The target is STH1998, a UPF0297 family protein from Symbiobacterium thermophilum. The site is mostly helical, with a hydrophobic patch, a cluster of charged residues and a tryptophan-bearing segment near the N-terminus.

Target sequence: MPGTSDKTVYWRNKPEDRNPGEVLQKVYAALKEKGYSPIDQIVGYLLSGDPTYITSHMGARNLIRRIERDELLEELVRSYLEKLEE

The starting design is a helical minibinder of 84 residues: SKKERRIKRLEREFEKVVRPFDAADKKVALALLKYIEVSKKGGKAARKEMKRLAKEAEANLKKAKGYKAQLRRIDKKLEEAEAQ

The predicted pose of the binder on its target:
């Protein structure tokens, strides 16, 4: 893979209007359909940043690569924090 | 050249910020993992720990957003330098 300039271009990409919740639901469904534990695989991705935790089935790996990890994490935090408020 | 030196300096600055950005993301993920695990226990002590973990996740999300803003500023400078 190309070196430092590739990383620079990757972080310089234009933002895409993708809903993190919709991406997670599609990834979850694809993982479940392939017989994985979706939670274990999604957690593995979030902790490592390695998209190979996500199956390529139904295009799920490509979906997860198009969204930034911090956007997925923010969606998850928001979901659980809202449950704690009252 | 001076242009090439400026670009290399900016690329090095970018890489230096990428590291703490990734670290902040990892800390959010770890806090969420513990939050979910603790949430299965129930009870007053578990809810108190969940609040602590939620605050930890939120603090690290703020750090990540700050680093992301820095990366975008450096990226814009790189775009300008490369377009010259």
């Amino acid at each position: 893979m190309p070196g430092t300039s590739d990383k620079t271009v990757y972080w310089r990409n234009k933002p895409e209007d993708r809903n993190p919740g919709e991406v997670l639901q599609k990834v979850y469904a694809a993982l479940k359909e392939k017989g994985y534990s979706p939670i274990d695989q999604i957690v593995g991705y979030l902790l490592s940043g390695d998209p190979t935790y996500i199956t390529s089935h139904m295009g799920a790996r490509n979906l997860i690569r198009r969204i930034e990890r911090d956007e997925l994490l923010e969606e998850l935090v928001r979901s659980y924090l809202e449950k704690l408020e009252e | 050249s001076k242009k090439e030196r400026r670009i290399k300096r900016l690329e090095r600055e970018f890489e230096k910020v990428v590291r703490p950005f990734d670290a902040a993301d990892k800390k959010v993920a770890l806090a969420l993992l513990k939050y979910i695990e603790v949430s299965k226990k129930g009870g007053k002590a578990a809810r108190k720990e969940m609040k602590r973990l939620a605050k930890e996740a939120e603090a690290n999300l703020k750090k990540a957003k700050g680093y992301k803003a820095q990366l975008r500023r450096i990226d814009k400078k790189l775009e300008e330098a490369e377009a010259q």

The binder's first helix meets target V43, L46, L47, R69, D70 and L73, among others, while its second reaches target R12, E68, E74 and L81. Every structure here, and every gain, loss or tie, is computed rather than measured. Each trial modifies the best design so far, called the reference, and its substitutions are carried forward only if it scores above that reference.

## Trial 1: positions 26, 54 and 75

K26T+A54L+D75E alters both helices. Binder K26 grazes target L47, A54 rests against target L81, and D75 forms a salt bridge with target R12.

The variant is predicted to bind more weakly. It cannot be placed reliably on the target, so there are no contacts to show which substitution is responsible.

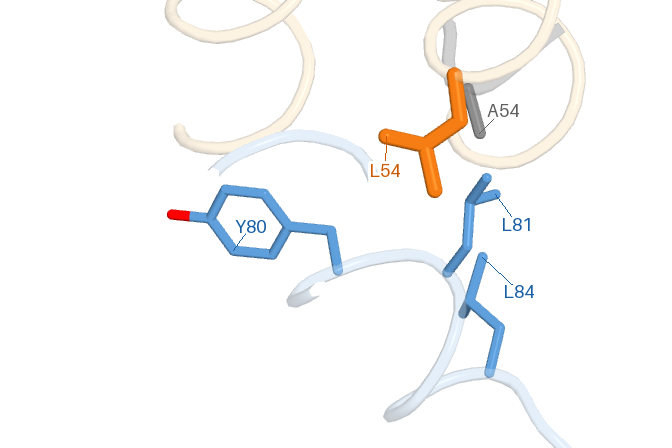
A54L beside target Y80, L81 and L84, with the old side chain gray, the new one orange and target residues blue. Here and below, any dashes link polar atoms that lie close in one sampled model; the discussion ignores those that don't recur across predictions.

## Trial 2: positions 7, 25 and 33

In I7L+D25N+L33K, binder I7 has no lasting contact. D25 lies against target R69, D70 and L73, attracted to the arginine but close to the like charge of the aspartate. L33 covers target V43 and L47.

The design scores level with the reference. N25 keeps only target L73 and K33 only target V43, while binder E11 and E15 pick up target T4 and K7. These gains may offset the losses.

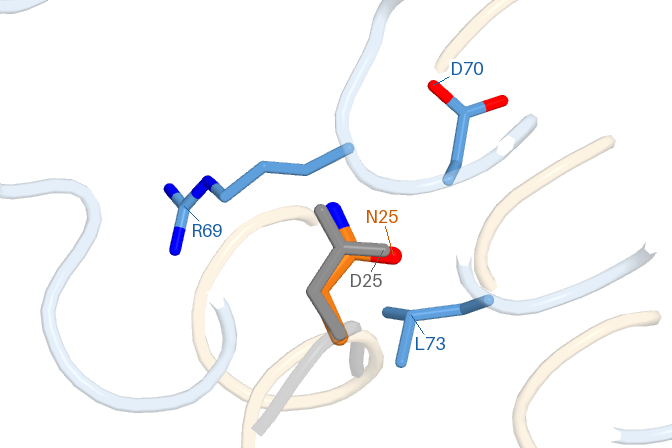
D25N with target R69, D70 and L73.

## Trial 3: positions 18, 25, 26 and 54

Next comes V18F+D25N+K26Q+A54L. Binder V18 has no steady partner, D25 meets target R69, D70 and L73, K26 skims target L47, and A54 touches only target L81.

This combination is predicted to bind more tightly and becomes the reference. F18 reaches target K7, and L54 spans target Y80, L81 and L84. N25 keeps its neighbours, shedding both the salt bridge and the repulsion, while Q26 stays marginal. Added nonpolar contact is a plausible cause, although A54L and D25N have each appeared without a gain and no substitution is isolated.

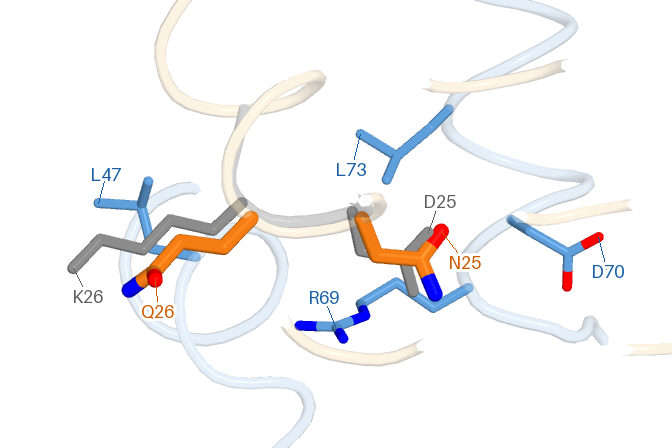
D25N and K26Q near target L47, R69, D70 and L73.

## Trial 4: positions 11, 18, 33 and 47

Before E11I+F18W+L33I+R47W, binder E11 brushes target T4, F18 meets target K7, L33 covers target V43 and L47, and R47 has no stable contact.

Predicted binding is essentially unchanged. I11 contacts target G3, T4 and S5, W18 adds target Y10, W47 finds target L84, and I33 keeps the leucine's partners. Binder L30, L61 and K68 each give up a contact, which may cancel the additions.

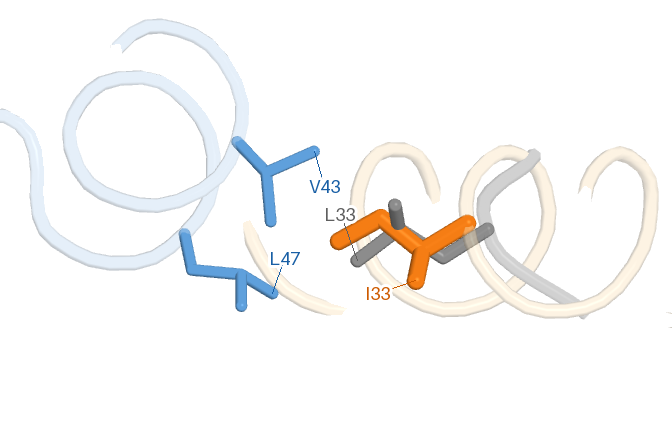
L33I next to target V43 and L47.

## Trial 5: positions 25, 29, 51 and 54

N25F+A29I+K51W+L54W enlarges four side chains. Binder N25 sits against target R69, D70 and L73, and A29 against target L46 and L47. K51 just reaches target L84, while L54 spans target Y80, L81 and L84.

The result scores far below the reference, with no dependable bound arrangement. Crowding at already occupied positions is a reasonable guess.

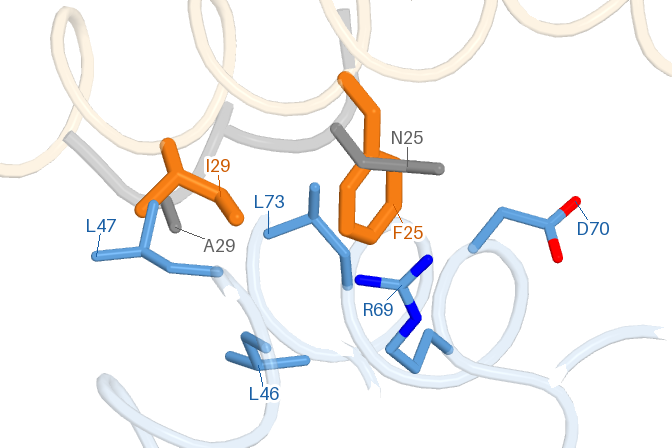
N25F and A29I among target L46, L47, R69, D70 and L73.

## Trial 6: positions 30 and 33

L30I+L33K changes two binder leucines that share target L47, with L33 also touching target V43.

The pair is predicted to bind much more weakly, and its placement is uncertain. A charge beside a hydrophobic patch, together with a β-branched residue less suited to a helix, may disrupt the packing. L33K was tolerated in trial 2, so its context seems to matter.

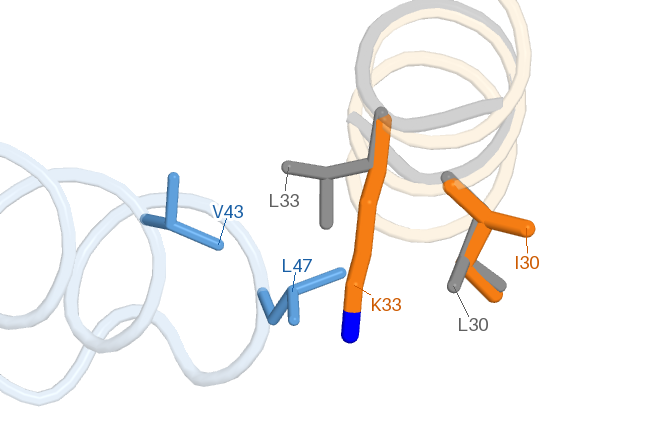
L30I and L33K with target V43 and L47.

## Trial 7: positions 15, 72 and 79

E15I+R72D+E79R removes one charge and reverses two. Binder R72 lies against target W11 and pairs with target E68, whereas E15 and E79 only skim target K7 and R12, respectively.

This design falls far below the reference and yields no trustworthy complex. D72 could repel target E68, and R79 could repel target R12, but both explanations are inferences from the earlier structure.

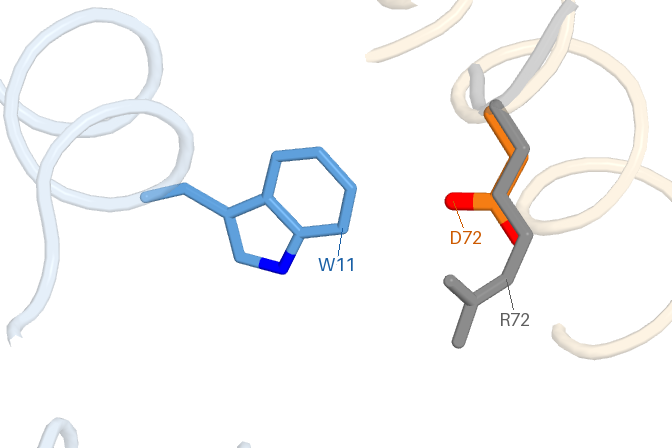
R72D near target W11, with the old binder laid onto the new pose.

## Trial 8: positions 18 and 35

F18A+Y35F removes the binder ring that meets target K7 and the hydroxyl of the tyrosine resting on target Y80.

Weaker binding is predicted. A18 has no steady partner, and binder N25 loses target D70, although F35 keeps target Y80 and adds target L84. Loss of the ring at position 18 looks the likelier cause.

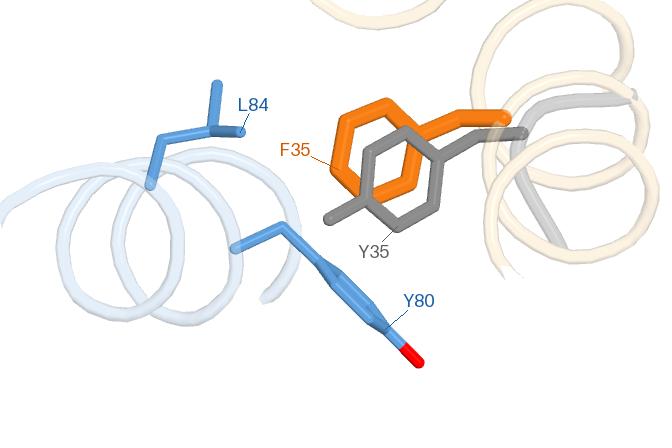
Y35F beside target Y80 and L84.

## Trial 9: positions 36 and 75

I36V+D75L replaces binder I36, which contacts target Y80, and D75, which in this reference touches target W11 and forms a salt bridge with target R12.

The variant scores above the reference and replaces it. V36 retains only a glancing contact with target Y80, and L75 stays against target W11 without the salt bridge. Leucine probably suits the indole ring better than aspartate does, though V36 may contribute.

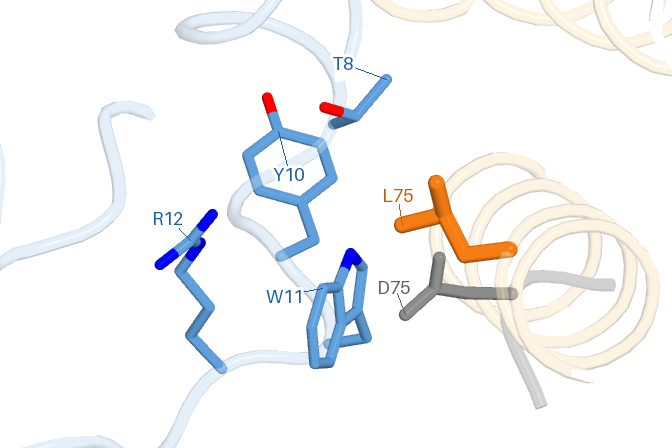
D75L with target T8, Y10, W11 and R12.

## Trial 10: positions 7, 19 and 35

In I7L+R19D+Y35V, binder I7 and R19 begin without stable contacts, while Y35 leans on target Y80.

Tighter binding is predicted, and all three substitutions are carried forward. V35 still meets target Y80, D19 lightly touches target K7, and L7 remains unengaged. Binder M50 gains target L84, and L54 gains target V77. The smaller valine may let the second helix settle closer, and the charge reversal may favor the target lysine.

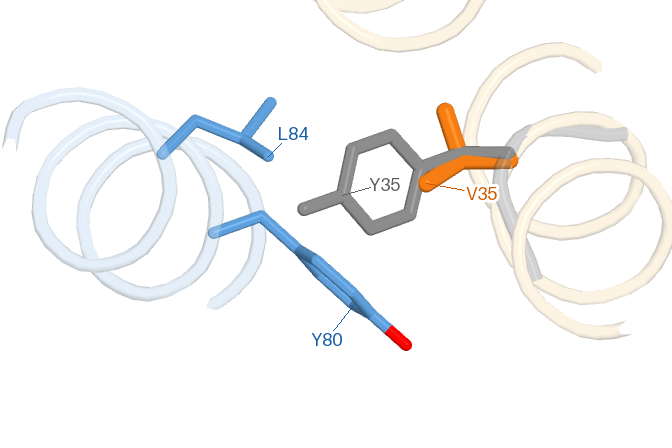
Y35V next to target Y80 and L84.

## Trial 11: positions 15, 25, 26 and 33

E15A+N25L+Q26R+L33K falls entirely in the first helix. Binder E15 touches target T4, and N25 meets target R69, D70 and L73. Q26 hydrogen-bonds to the backbone of target L47, and L33 covers target V43 and L47.

The outcome is roughly a tie. A15, L25 and R26 preserve those contacts, suggesting some tolerance at these positions. K33 only grazes target V43, and the contacts do not clearly explain why this costs so little.

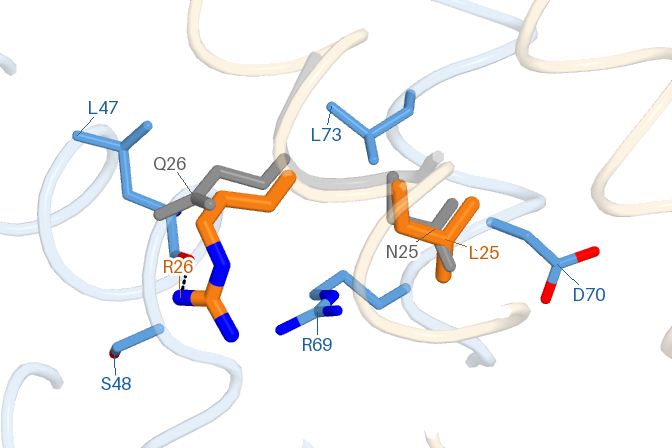
N25L and Q26R near target L47, S48, R69, D70 and L73.

## Trial 12: positions 11, 65 and 78

E11D+K65R+L78I preserves every charge. Binder E11 contacts target T4, K65 pairs with target E74, and L78 skims target T8 and R12.

The design scores slightly below the reference. D11 hydrogen-bonds to target S5 and T8, while R65 and I78 behave like their predecessors. Binder F21 loses target W11, K51 loses target L84, and K68 no longer rests on target E68, which together may just outweigh the new bonds.

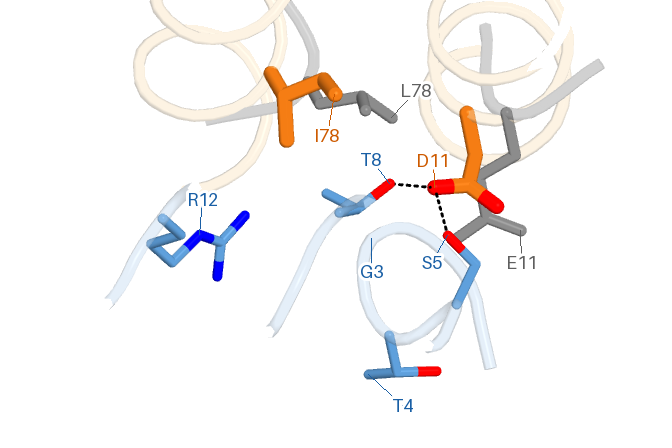
E11D and L78I with target G3, T4, S5, T8 and R12.

## Trial 13: positions 30 and 72

L30I+R72N alters binder L30, which touches target L47, and R72, which engages target W11 and E68.

The variant is predicted to bind more weakly. I30 and N72 hardly reach target L47 and W11, the salt bridge disappears, and binder F14 loses target K7, T8 and W11. Either substitution could be responsible, since each loosens its own contact.

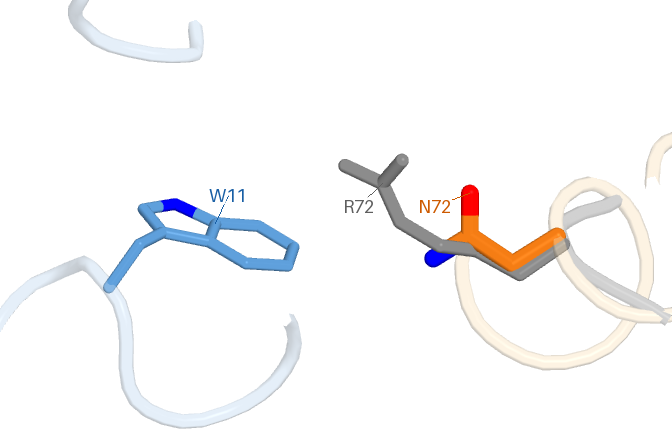
R72N beside target W11, with the old binder overlaid on the new pose.

## Trial 14: positions 11 and 33

E11D+L33K combines two familiar substitutions. Binder E11 starts against target T4, and L33 against target V43 and L47.

Together they score below the reference. D11 and K33 make only faint contacts, and binder Q26 and L30 both let go of target L47. Loosening around that leucine is a likely cause, though the earlier ties show that L33K does not always bring a net loss.

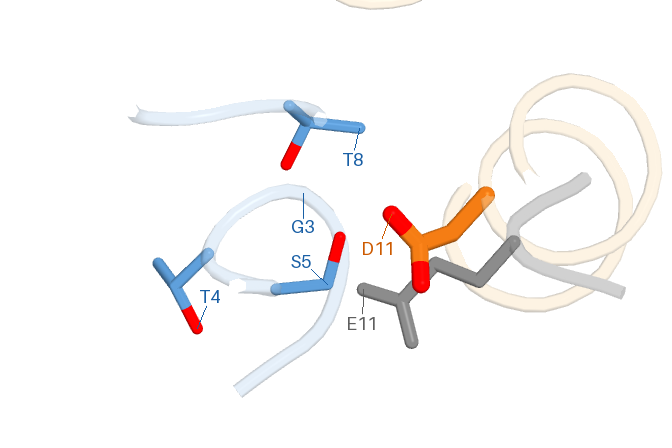
E11D near target G3, T4, S5 and T8.

## Trial 15: positions 11, 58 and 81

Before E11D+E58Q+A81V, binder E11 touches target T4, E58 lies against target L81, and A81 has no regular partner.

Predicted binding stays about the same. Q58 keeps target L81, suggesting that this contact needs no charge, and neither D11 nor V81 holds a contact. Binder F14 loses its partners here too, so that loss alone probably does not explain trial 13.

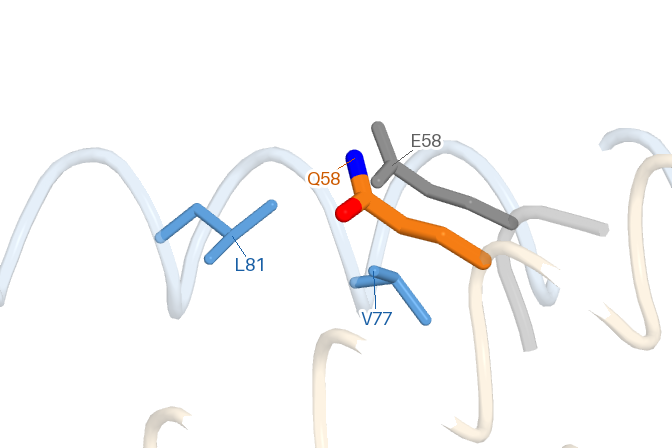
E58Q with target V77 and L81.

## Trial 16: positions 25, 58, 65 and 72

In N25L+E58Q+K65R+R72N, binder N25 starts against target R69, D70 and L73, and E58 against target L81. K65 pairs with target E74, and R72 engages target W11 and E68.

This set is predicted to bind more weakly. L25, Q58 and R65 keep their partners, but N72 trades the arginine's packing and salt bridge for a hydrogen bond to target W11. Binder L33 also loses target V43 and L47. R72N is the leading suspect, as every design replacing that arginine scores lower, though never with that change alone.

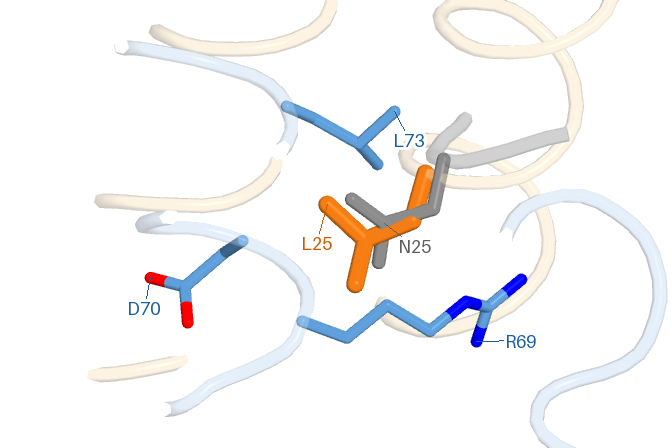
N25L among target R69, D70 and L73.

## What the target wants

The best design comes from trial 10 and carries I7L+V18F+R19D+D25N+K26Q+Y35V+I36V+A54L+D75L. It scores far above the start, and its interface is predicted with moderate confidence.

Final sequence: SKKERRLKRLEREFEKVFDPFDAANQKVALALLKVVEVSKKGGKAARKEMKRLLKEAEANLKKAKGYKAQLRRILKKLEEAEAQ

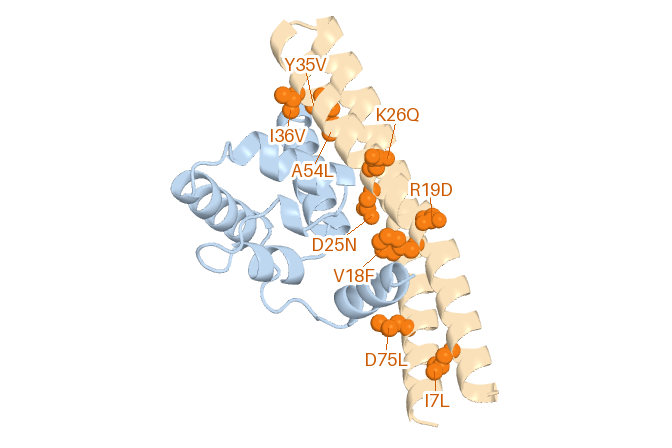
The final complex, with the target pale blue, the binder pale orange and side chains that differ from the start as orange spheres.

The predictions favor a hydrophobic centre made of modest side chains. Binder A29, L30 and L33 cover the patch around target L47, while V28, L32 and L61 cover the stretch from target L73 to V77. Valine at binder position 35 and leucine at 54 suit the surface around target Y80. Toward the target's N-terminus, the favored choices are an aromatic residue at binder position 18 against target K7, and leucine at 75 and arginine at 72 against target W11.

Complementary charges surround these contacts in the model: binder D22 with target R69, K65 with target E74, K68 with target E68, D70 and E71, R72 with target E68, and E82 with target R12. A neutral, medium-sized residue appears to suit binder position 25, where opposite target charges sit side by side.

Because the substitutions come in groups, these preferences remain inferences. With that caution, the predictions argue against replacing binder R72, shrinking F18, introducing L30I or L33K, or enlarging positions 25, 29, 51 and 54 together.